# Fitting a Minibinder to a TetR-Type Protein

How does a small helical protein cover a surface that is greasy in one place and charged in the next? Our target, an HTH tetR-type domain-containing protein from Lactobacillaceae, presents hydrophobic helices beside loops rich in aspartate. A binder must bury the nonpolar surface while leaving polar groups with either water or a partner.

Target sequence: MADTPVKRQQQVNQTVELLWQGLTNLMATTPYDQITISALTQEAGVARRTFYRHYQSIDDLLVNKINQLVIKLYQDAQVDADDFEELIRHIFYFFKPYQKFLRVLRDNHKLYLVQSSILEYRDQSLVHLSDNDQNQLIYYFGAGGISNIITYWIKTDFQASPTEVEEMAHQLIKHLHHLVDTDEK

Starting binder, 90 residues: SSFTPEQRRKAERMLSKMRSLLDRAIAQSKKGKEGKKEAQKTIIDLILEWITFAFFLPIEKNPGEDIKEAAREANDIMNELNELVKKMRS

The predicted pose of the binder on its target:
């Protein structure tokens, strides 16, 4: 019986996880654009009506899961990083367990969903407390840059480890400093 | 909601670092052509720390006054940096 609020929430969470696991299983053997809601609900062991209670489409399920990951990323960043290089390493370390999922997004041209989610959730934070357009621009530059560094890593099939990407970020900062020193010649 | 004690200590540490970088850039900017070059490097470091701090701040609909105050201090630091950059360009 799922008549209490706690039991209903547990059943909703279980349904979402079954649908996600079903989608993940199907993606291993079926091109994403060929996955039907019928095939997904059969794989997940849930009724088609139950899918539509939660989601309008398979893309909707995907966006929901991406949004959950991005929220967790922002929450975890509050604990682990004290400077920009450490922030980059933390973000890459956070995404490392999700490489299979991120490959599916890349191969199906859906990486933009991760980028859009990162930028959208940033809008709910510091940006709303600033009246200065220059500071807003710097904020968007930073968030956009971080988002595209992640996209580059995924597109290169995760070649660099988080510590190697931290070193690349460090070298980028050194190059920026070096540009200031153009008169040293 | 408000910072946890751990989050508060980290926010204070990062704001202090940004303030120190700003003070350093100001001092460097007064030391001729070479000082202005060093100030530009310090300004890059401050901008990156500020971006990191912006990523650190909690994503909340109803931030407590301590979070709002931290955000205001970060914005004040950047406004002072913008004024420094204007002076260095003239």
């Amino acid at each position: 019986m799922a008549d209490t609020p706690v039991k209903r929430q547990q059943q909703v969470n279980q349904t979402v996880e079954l649908l996600w696991q079903g989608l993940t299983n199907l993606m291993a053997t079926t091109p994403y654009d060929q996955i039907t809601i019928s095939a997904l609900t059969q794989e997940a062991g849930v009724a088609r009506r139950t899918f539509y209670r939660h989601y309008q489409s398979i893309d909707d399920l995907l966006v929901n899961k991406i949004n959950q990951l991005v929220i967790k990323l922002y929450q975890d960043a509050q604990v682990d990083a004290d400077d920009f290089e450490e922030l980059i390493r933390h973000i890459f370390y956070f995404f490392k367990p999700y490489q299979k999922f991120l490959r599916v997004l890349r191969d199906n041209h859906k990486l933009y969903l991760v980028q859009s989610s990162i930028l959208e959730y940033r809008d709910q934070s510091l940006v709303h407390l600033s009246d200065n357009d220059q500071n807003q621009l710097i904020y968007y530059f930073g968030a956009g840059g971080i988002s595209n560094i992640i996209t580059y890593w995924i597109k290169t099939d995760f070649q660099a480890s988080p510590t190697e990407v931290e070193e690349m970020a460090h070298q980028l900062i050194k190059h920026l400093h070096h540009l200031v020193d153009t008169d040293e010649k | 909601s408000s910072f946890t004690p751990e989050q508060r200590r980290k926010a204070e540490r990062m704001l202090s670092k940004m303030r120190s970088l700003l003070d350093r850039a100001i001092a460097q900017s007064k030391k001729g052509k070479e000082g202005k070059k060093e100030a530009q490097k310090t300004i890059i470091d401050l901008i990156l720390e500020w971006i990191t701090f912006a990523f650190f701040l909690p994503i909340e609909k109803n931030p407590g006054e301590d979070i709002k105050e931290a955000a205001r201090e970060a914005n004040d630091i950047m406004n002072e940096l913008n004024e420094l950059v204007k002076k260095m360009r003239s």

Nothing here is measured; every structure and every outcome is a computed prediction. Each mutant is compared with the parent sequence, the best design so far, and its changes carry forward only if it becomes the new parent. Changes are always in the binder.

## K10L/I44K/I51M

Binder K10 hydrogen-bonds to the target backbone at Q78 and A81 and pairs with D82. I44 rests against target L176 and H177, and I51 against I138 and G142. Does this trio improve predicted binding, or is it a liability?

Result: It is a severe liability. No reliable binding position emerges. Lost polar bonds or a charge at hydrophobic position 44 could be responsible, but we cannot separate the changes.

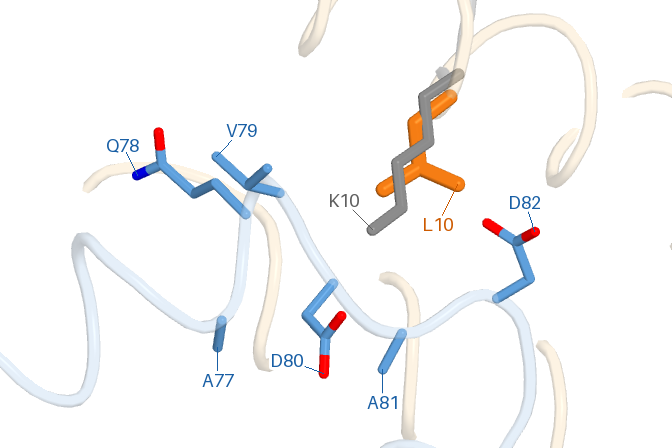
K10L laid onto the parent's pose, with the old side chain gray, the new one orange and target residues A77 to D82 blue. Here and below, any dashes link polar atoms that lie close in one sampled model; some don't hold up in repeat predictions, and the text doesn't count them.

## W50M/F56M/K68R

W50 lies against target N135, I138 and Y139, and F56 against Q78; K68 has no steady partner. Would you expect these changes to weaken or strengthen the grip?

Result: Neither; the predicted grip is essentially unchanged. M50 only grazes target Y139, while M56 keeps Q78 and adds a backbone hydrogen bond to it. Neither aromatic side chain seems indispensable here.

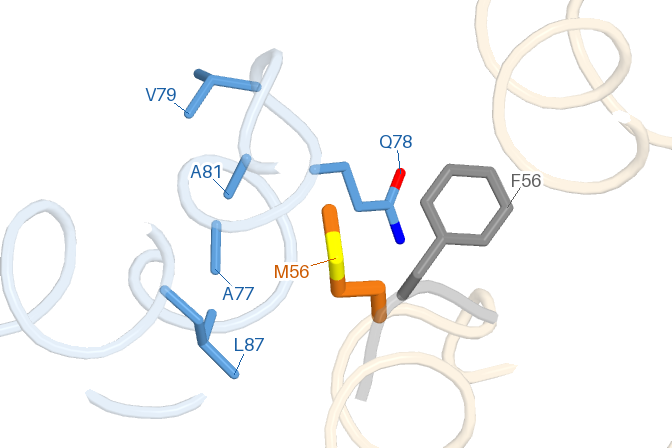
F56M beside target Q78, A81 and L87.

## R13W/K41R/E60D

R13 forms a salt bridge with target D82. K41 forms one with target D181 while lying across H177 and V180, and E60 brushes target Q124. Is this mutant harmful or helpful to the complex?

Result: Roughly neutral, as modelled. W13 leans on target D82, R41 keeps the D181 bridge, and D60 makes a backbone hydrogen bond to target S125. New contact may offset the lost charge pair.

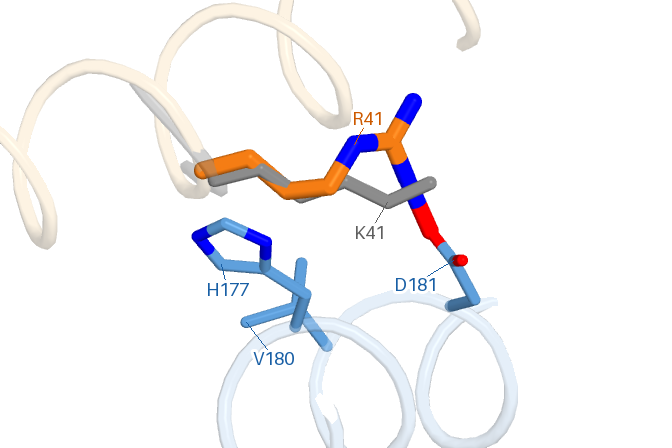
K41R with target H177, V180 and D181.

## E34K/A54S/E60V

A54 touches target Y139 and hydrogen-bonds through its backbone to R122. E34 has no stable contact, and E60 skims target Q124. Would this mutant hurt the grip?

Result: No, binding is predicted to hold steady. S54 keeps both partners, probably because serine is also small. K34 and V60 make no lasting contact.

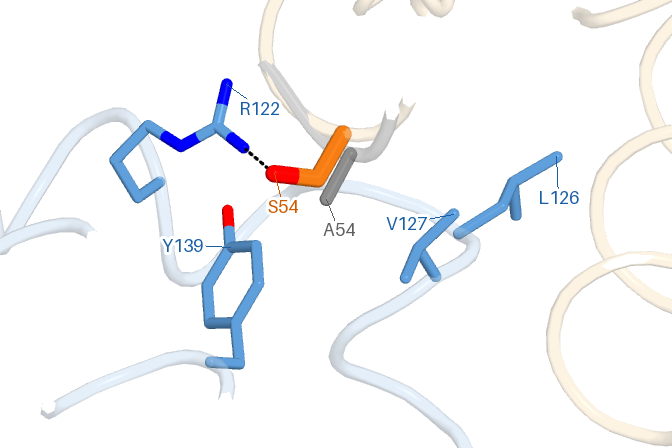
A54S near target R122 and Y139.

## N75D

N75, on the binder's third helix, lightly touches target L129, S130 and N135. What do you predict for target engagement with aspartate here?

Result: Probably no change in computed engagement. D75 hydrogen-bonds to target S130 and N135, but the cost of taking water from a carboxylate may cancel that gain.

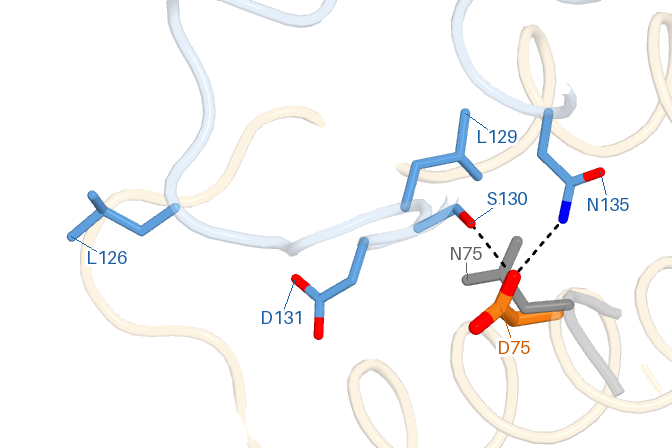
N75D alongside target S130, D131 and N135.

## K10H/M14L/W50Y

On the first helix, K10 bonds to target Q78, A81 and D82, and M14 just reaches D82. W50 covers target N135, I138 and Y139. Do these changes improve binding, or are they a liability?

Result: They improve predicted binding, and this mutant becomes the parent sequence. H10 keeps the bond to target A81, L14 settles against D82, and Y50 retains I138. Binder I51 also gains target F84. A closer fit may outweigh the lost Q78 contacts, though no single change can claim the credit.

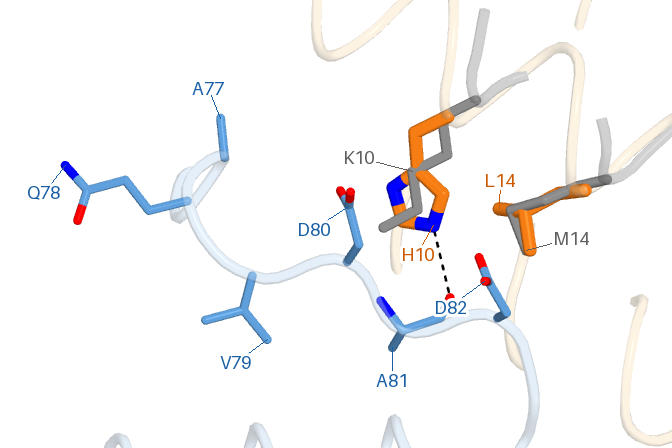
K10H and M14L facing target A77 to D82.

## K41N/L48V/A54E

Along the second helix, K41 engages target H177, V180 and D181, L48 meets F84 and I173, and A54 bonds to R122. Do these changes weaken or strengthen the grip?

Result: They greatly weaken the predicted grip, leaving no dependable arrangement of the complex. Shortened side chains may miss their partners, and glutamate may fit poorly at position 54.

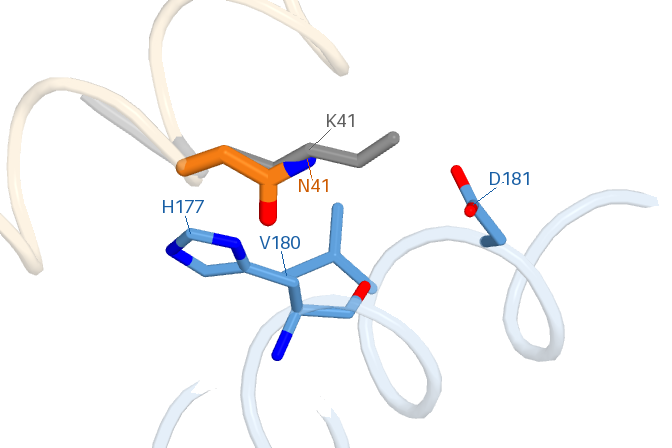
K41N laid onto the parent's pose near target H177, V180 and D181.

## N75A/M78D/N79K

N75 and M78 make glancing contacts around target N135, while N79 hydrogen-bonds to target N132 and N135. Is this mutant harmful or helpful?

Result: Harmful, by prediction. D78 takes over bonding to target N132 and N135, K79 finds no steady partner, and A75 remains marginal. A neutral amide may supply those bonds more cheaply than a partly buried charge.

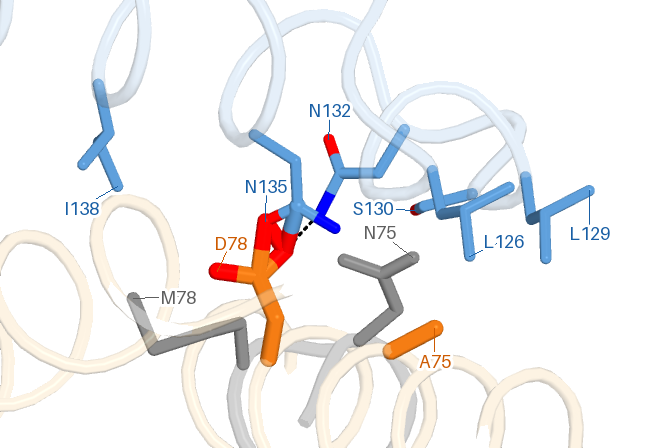
M78D and N75A near target S130, N132 and N135.

## R13S/K17R/K37Q

R13 pairs with target D80 and D82, K17 bonds to the D82 backbone, and K37 pairs with target E184. Would these changes hurt the grip?

Result: Yes, predicted binding weakens sharply, and the binder cannot be placed with confidence. Removing positive charges that face acidic loops is a plausible cause.

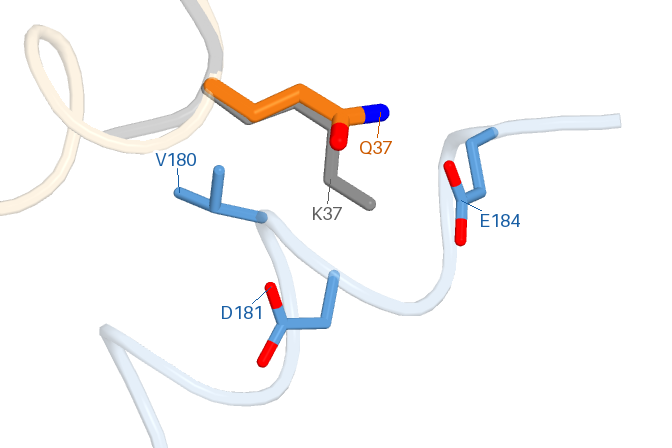
K37Q laid onto the parent's pose near target V180, D181 and E184.

## R13Q/L57R/K61N

R13 bridges to target D80 and D82. In the binder's loop, L57 grazes target R122, S125 and L126, and K61 grazes Q124. What happens to engagement?

Result: It is predicted to weaken. Q13 scarcely reaches target D82, R57 makes only faint contacts, and N61 holds none. Losing the salt bridges without the packing that tryptophan offered may matter, as may placing arginine near target R122.

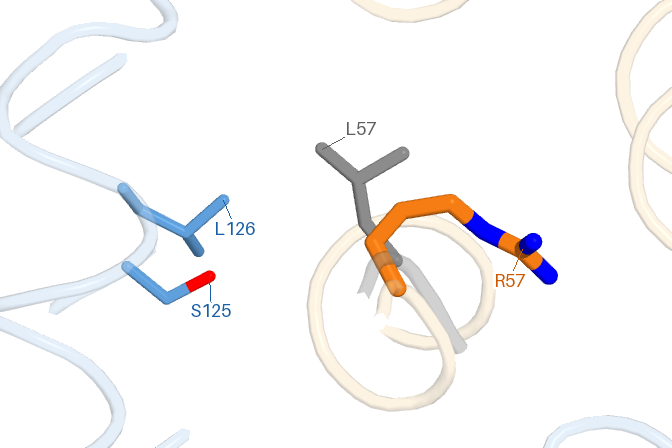
L57R beside target S125 and L126.

## I51V

I51 sits against target F84, I138 and G142. Does trimming it to valine improve binding, or is it a liability?

Result: Neither; the prediction is neutral. V51 loses target I138 but keeps F84 and G142, suggesting that a smaller branched hydrophobe suffices.

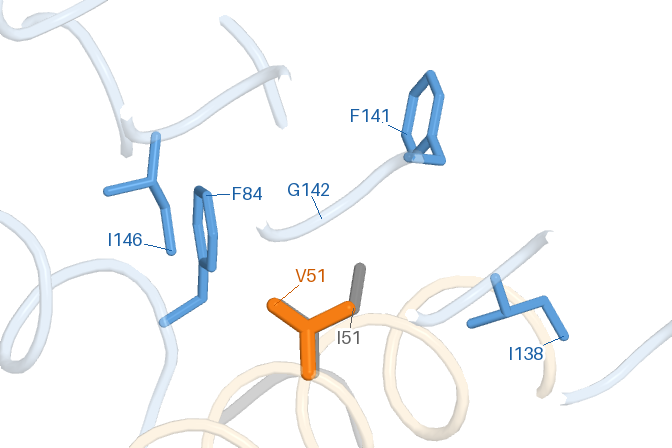
I51V among target F84, I138 and G142.

## E49Q

E49 sits at the fringe of target D82 and D83. Does its amide counterpart weaken or strengthen the grip?

Result: It strengthens the predicted grip, and E49Q joins the parent sequence. Q49 hydrogen-bonds to the backbone of target D82. The likely lesson is that glutamine removes repulsion between acids and adds a hydrogen-bond donor with little change in shape.

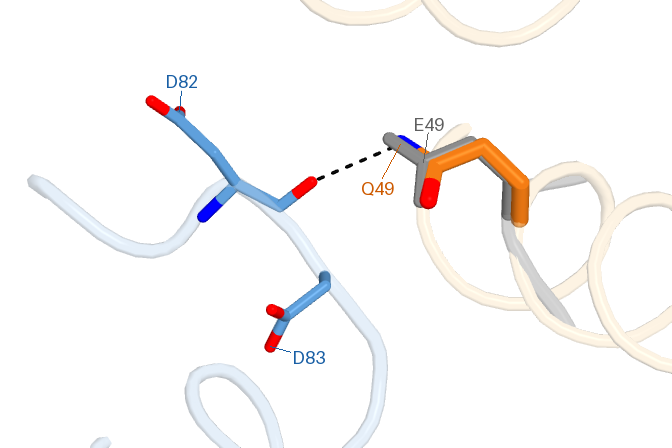
E49Q facing target D82 and D83.

## I44F/A54W/F55M

I44 contacts target L176 and H177, and A54 contacts R122 and Y139. F55 nests among target L73, Y74, L87 and I91. Is this reshaping harmful or helpful?

Result: Harmful, as computed. F44 trades target H177 for I173, W54 adds L126 and L129, and M55 gains I146 but loses L73 and I91. Extra contact elsewhere may not repay a poorly filled pocket.

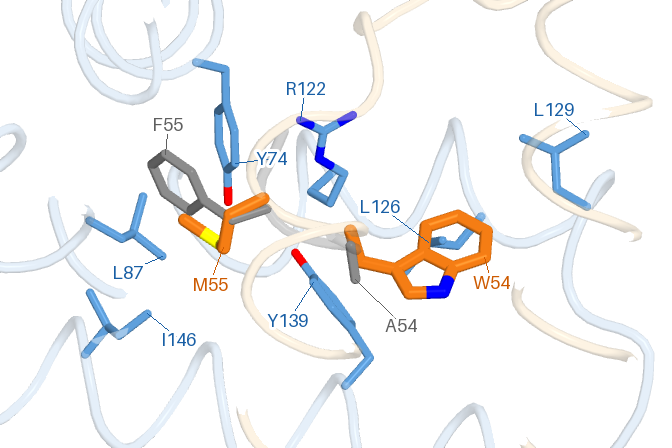
F55M and A54W among target Y74, L87, L126 and Y139.

## K41N/L48W/N82I

K41 holds target H177, V180 and D181, L48 fits against F84 and I173, and binder N82 hydrogen-bonds to target Q134. Would this mutant hurt the grip?

Result: Yes, predicted binding is far weaker, with no trustworthy pose to inspect. Tryptophan may crowd its site, but both mutants carrying K41N fare very poorly, so the missing lysine is also suspect.

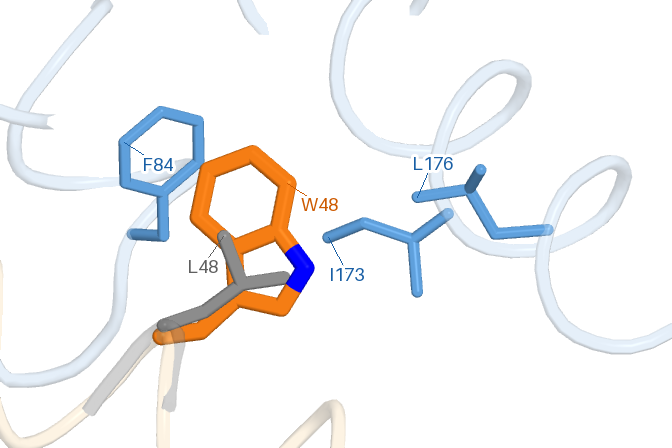
L48W laid onto the parent's pose near target F84, I173 and L176.

## Q40M/I59V/N75D

Q40 touches target V180, and I59 touches Y74 and Y121. N75 bonds to the target L129 backbone and lies against S130 and D131. What do you predict for engagement?

Result: Stronger computed engagement, making this the parent sequence. M40 keeps target V180, and V59 meets Y121, Q124 and S125. D75 bonds to target S130 and N135 despite the nearby charge of D131. N75D alone was neutral in an earlier parent, so the gain may come from the other changes or from the combination.

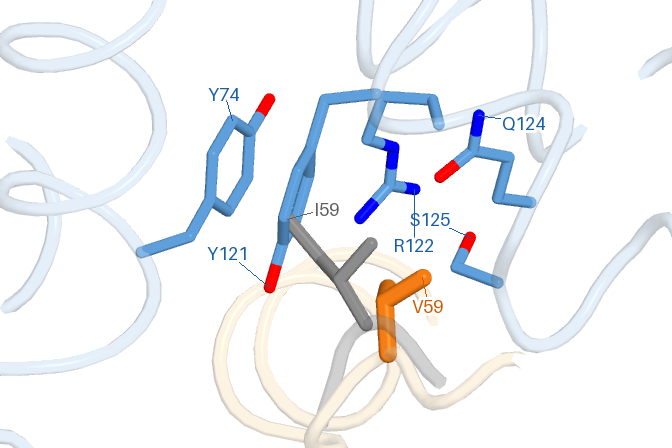
I59V near target Y74, Y121, Q124 and S125.

## E12K/L14M/K17R

E12 has no regular partner, L14 rests on target D82, and K17 now pairs with target D83. Do these changes improve binding, or are they a liability?

Result: Neither, by prediction. R17 keeps the salt bridge, M14 only brushes target A81 and D82, and K12 stays unengaged. Conserving the charge at position 17 probably limits the disturbance.

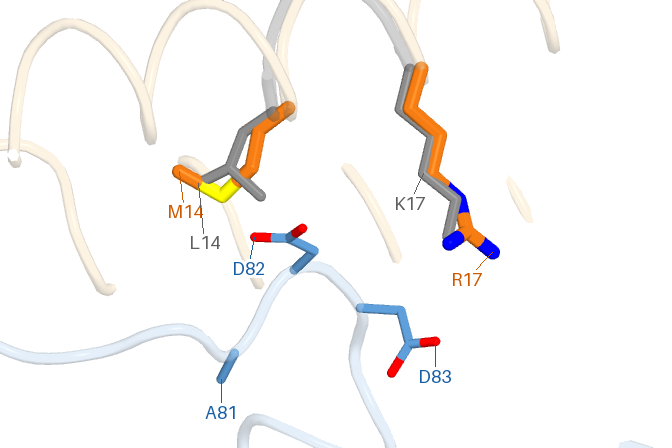
K17R and L14M beside target A81, D82 and D83.

## I51H

I51 still meets target F84, I138 and G142. Does histidine weaken or strengthen the grip?

Result: It weakens the modelled grip. H51 bonds to the target I138 backbone and gains Y139, but loses F84, which valine kept. A polar ring seems a poor match for this nonpolar patch, even with a hydrogen bond.

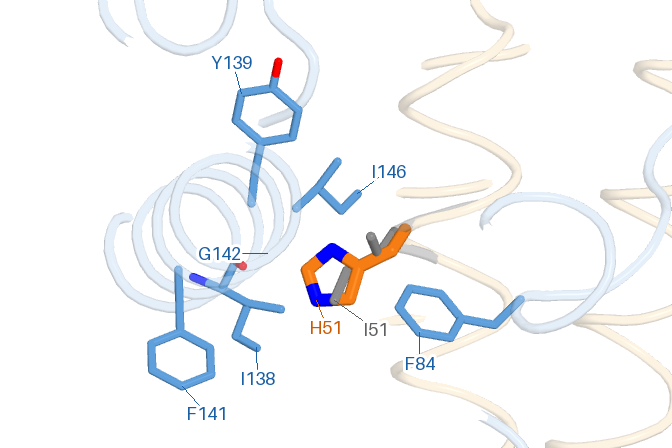
I51H among target F84, I138, Y139 and G142.

## F55L

F55 occupies the pocket lined by target L73, Y74, L87 and I91. Is leucine harmful or helpful here?

Result: Harmful to the predicted complex. L55 keeps target Y74 and L87 but, like methionine, misses L73 and I91. Neighbouring binder F56 also loses target A81 and L87. The pocket appears to need the ring's reach and shape.

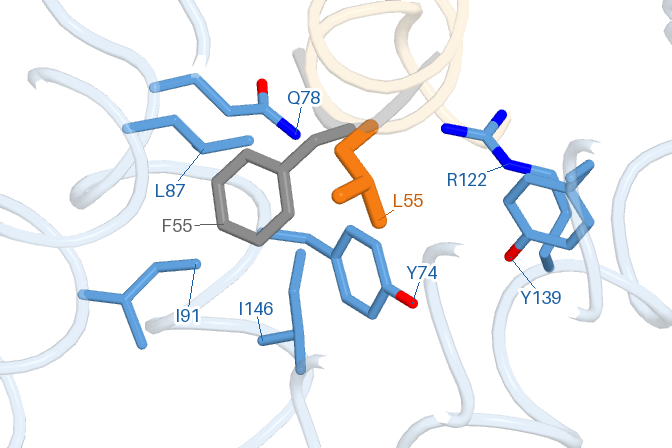
F55L among target Y74, L87 and I91.

## What this target wants

The best design carries K10H/M14L/Q40M/E49Q/W50Y/I59V/N75D. It is predicted to be far better than the start, with a confidently modelled interface.

Final sequence: SSFTPEQRRHAERLLSKMRSLLDRAIAQSKKGKEGKKEAMKTIIDLILQYITFAFFLPVEKNPGEDIKEAAREADDIMNELNELVKKMRS

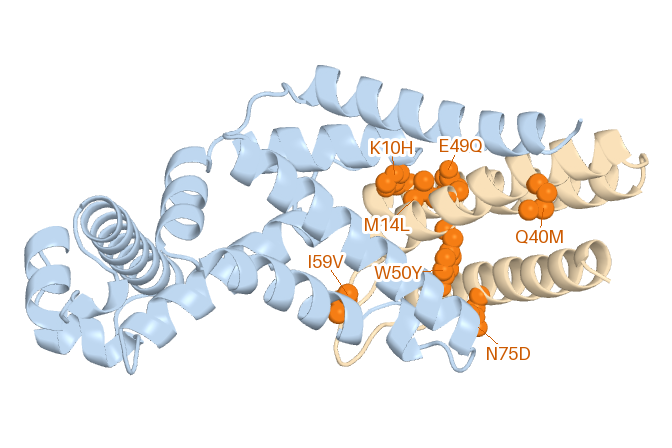
The final complex, with the target pale blue, the binder pale orange and side chains that differ from the start as orange spheres.

The predictions favor a hydrophobic core on the binder's second helix: phenylalanine at 55, and isoleucine or valine at 51. They also support keeping I44, L48 and a small residue at 54, although that evidence comes from combined changes. Position 50 is more forgiving.

Around this core, they favor neutral donors and positive charges facing the target's acids. Binder Q49 beside target D82 is the clearest case, while R13 and a basic residue at 17 and 41 supply salt bridges. On the third helix, the amides N79 and N82 are worth keeping opposite target N135.

The predictions argue against an acid at 49, histidine at 51, losing the ring at 55, and stripping positive charge from the rim. An added hydrogen bond seems a poor trade when it costs hydrophobic fit.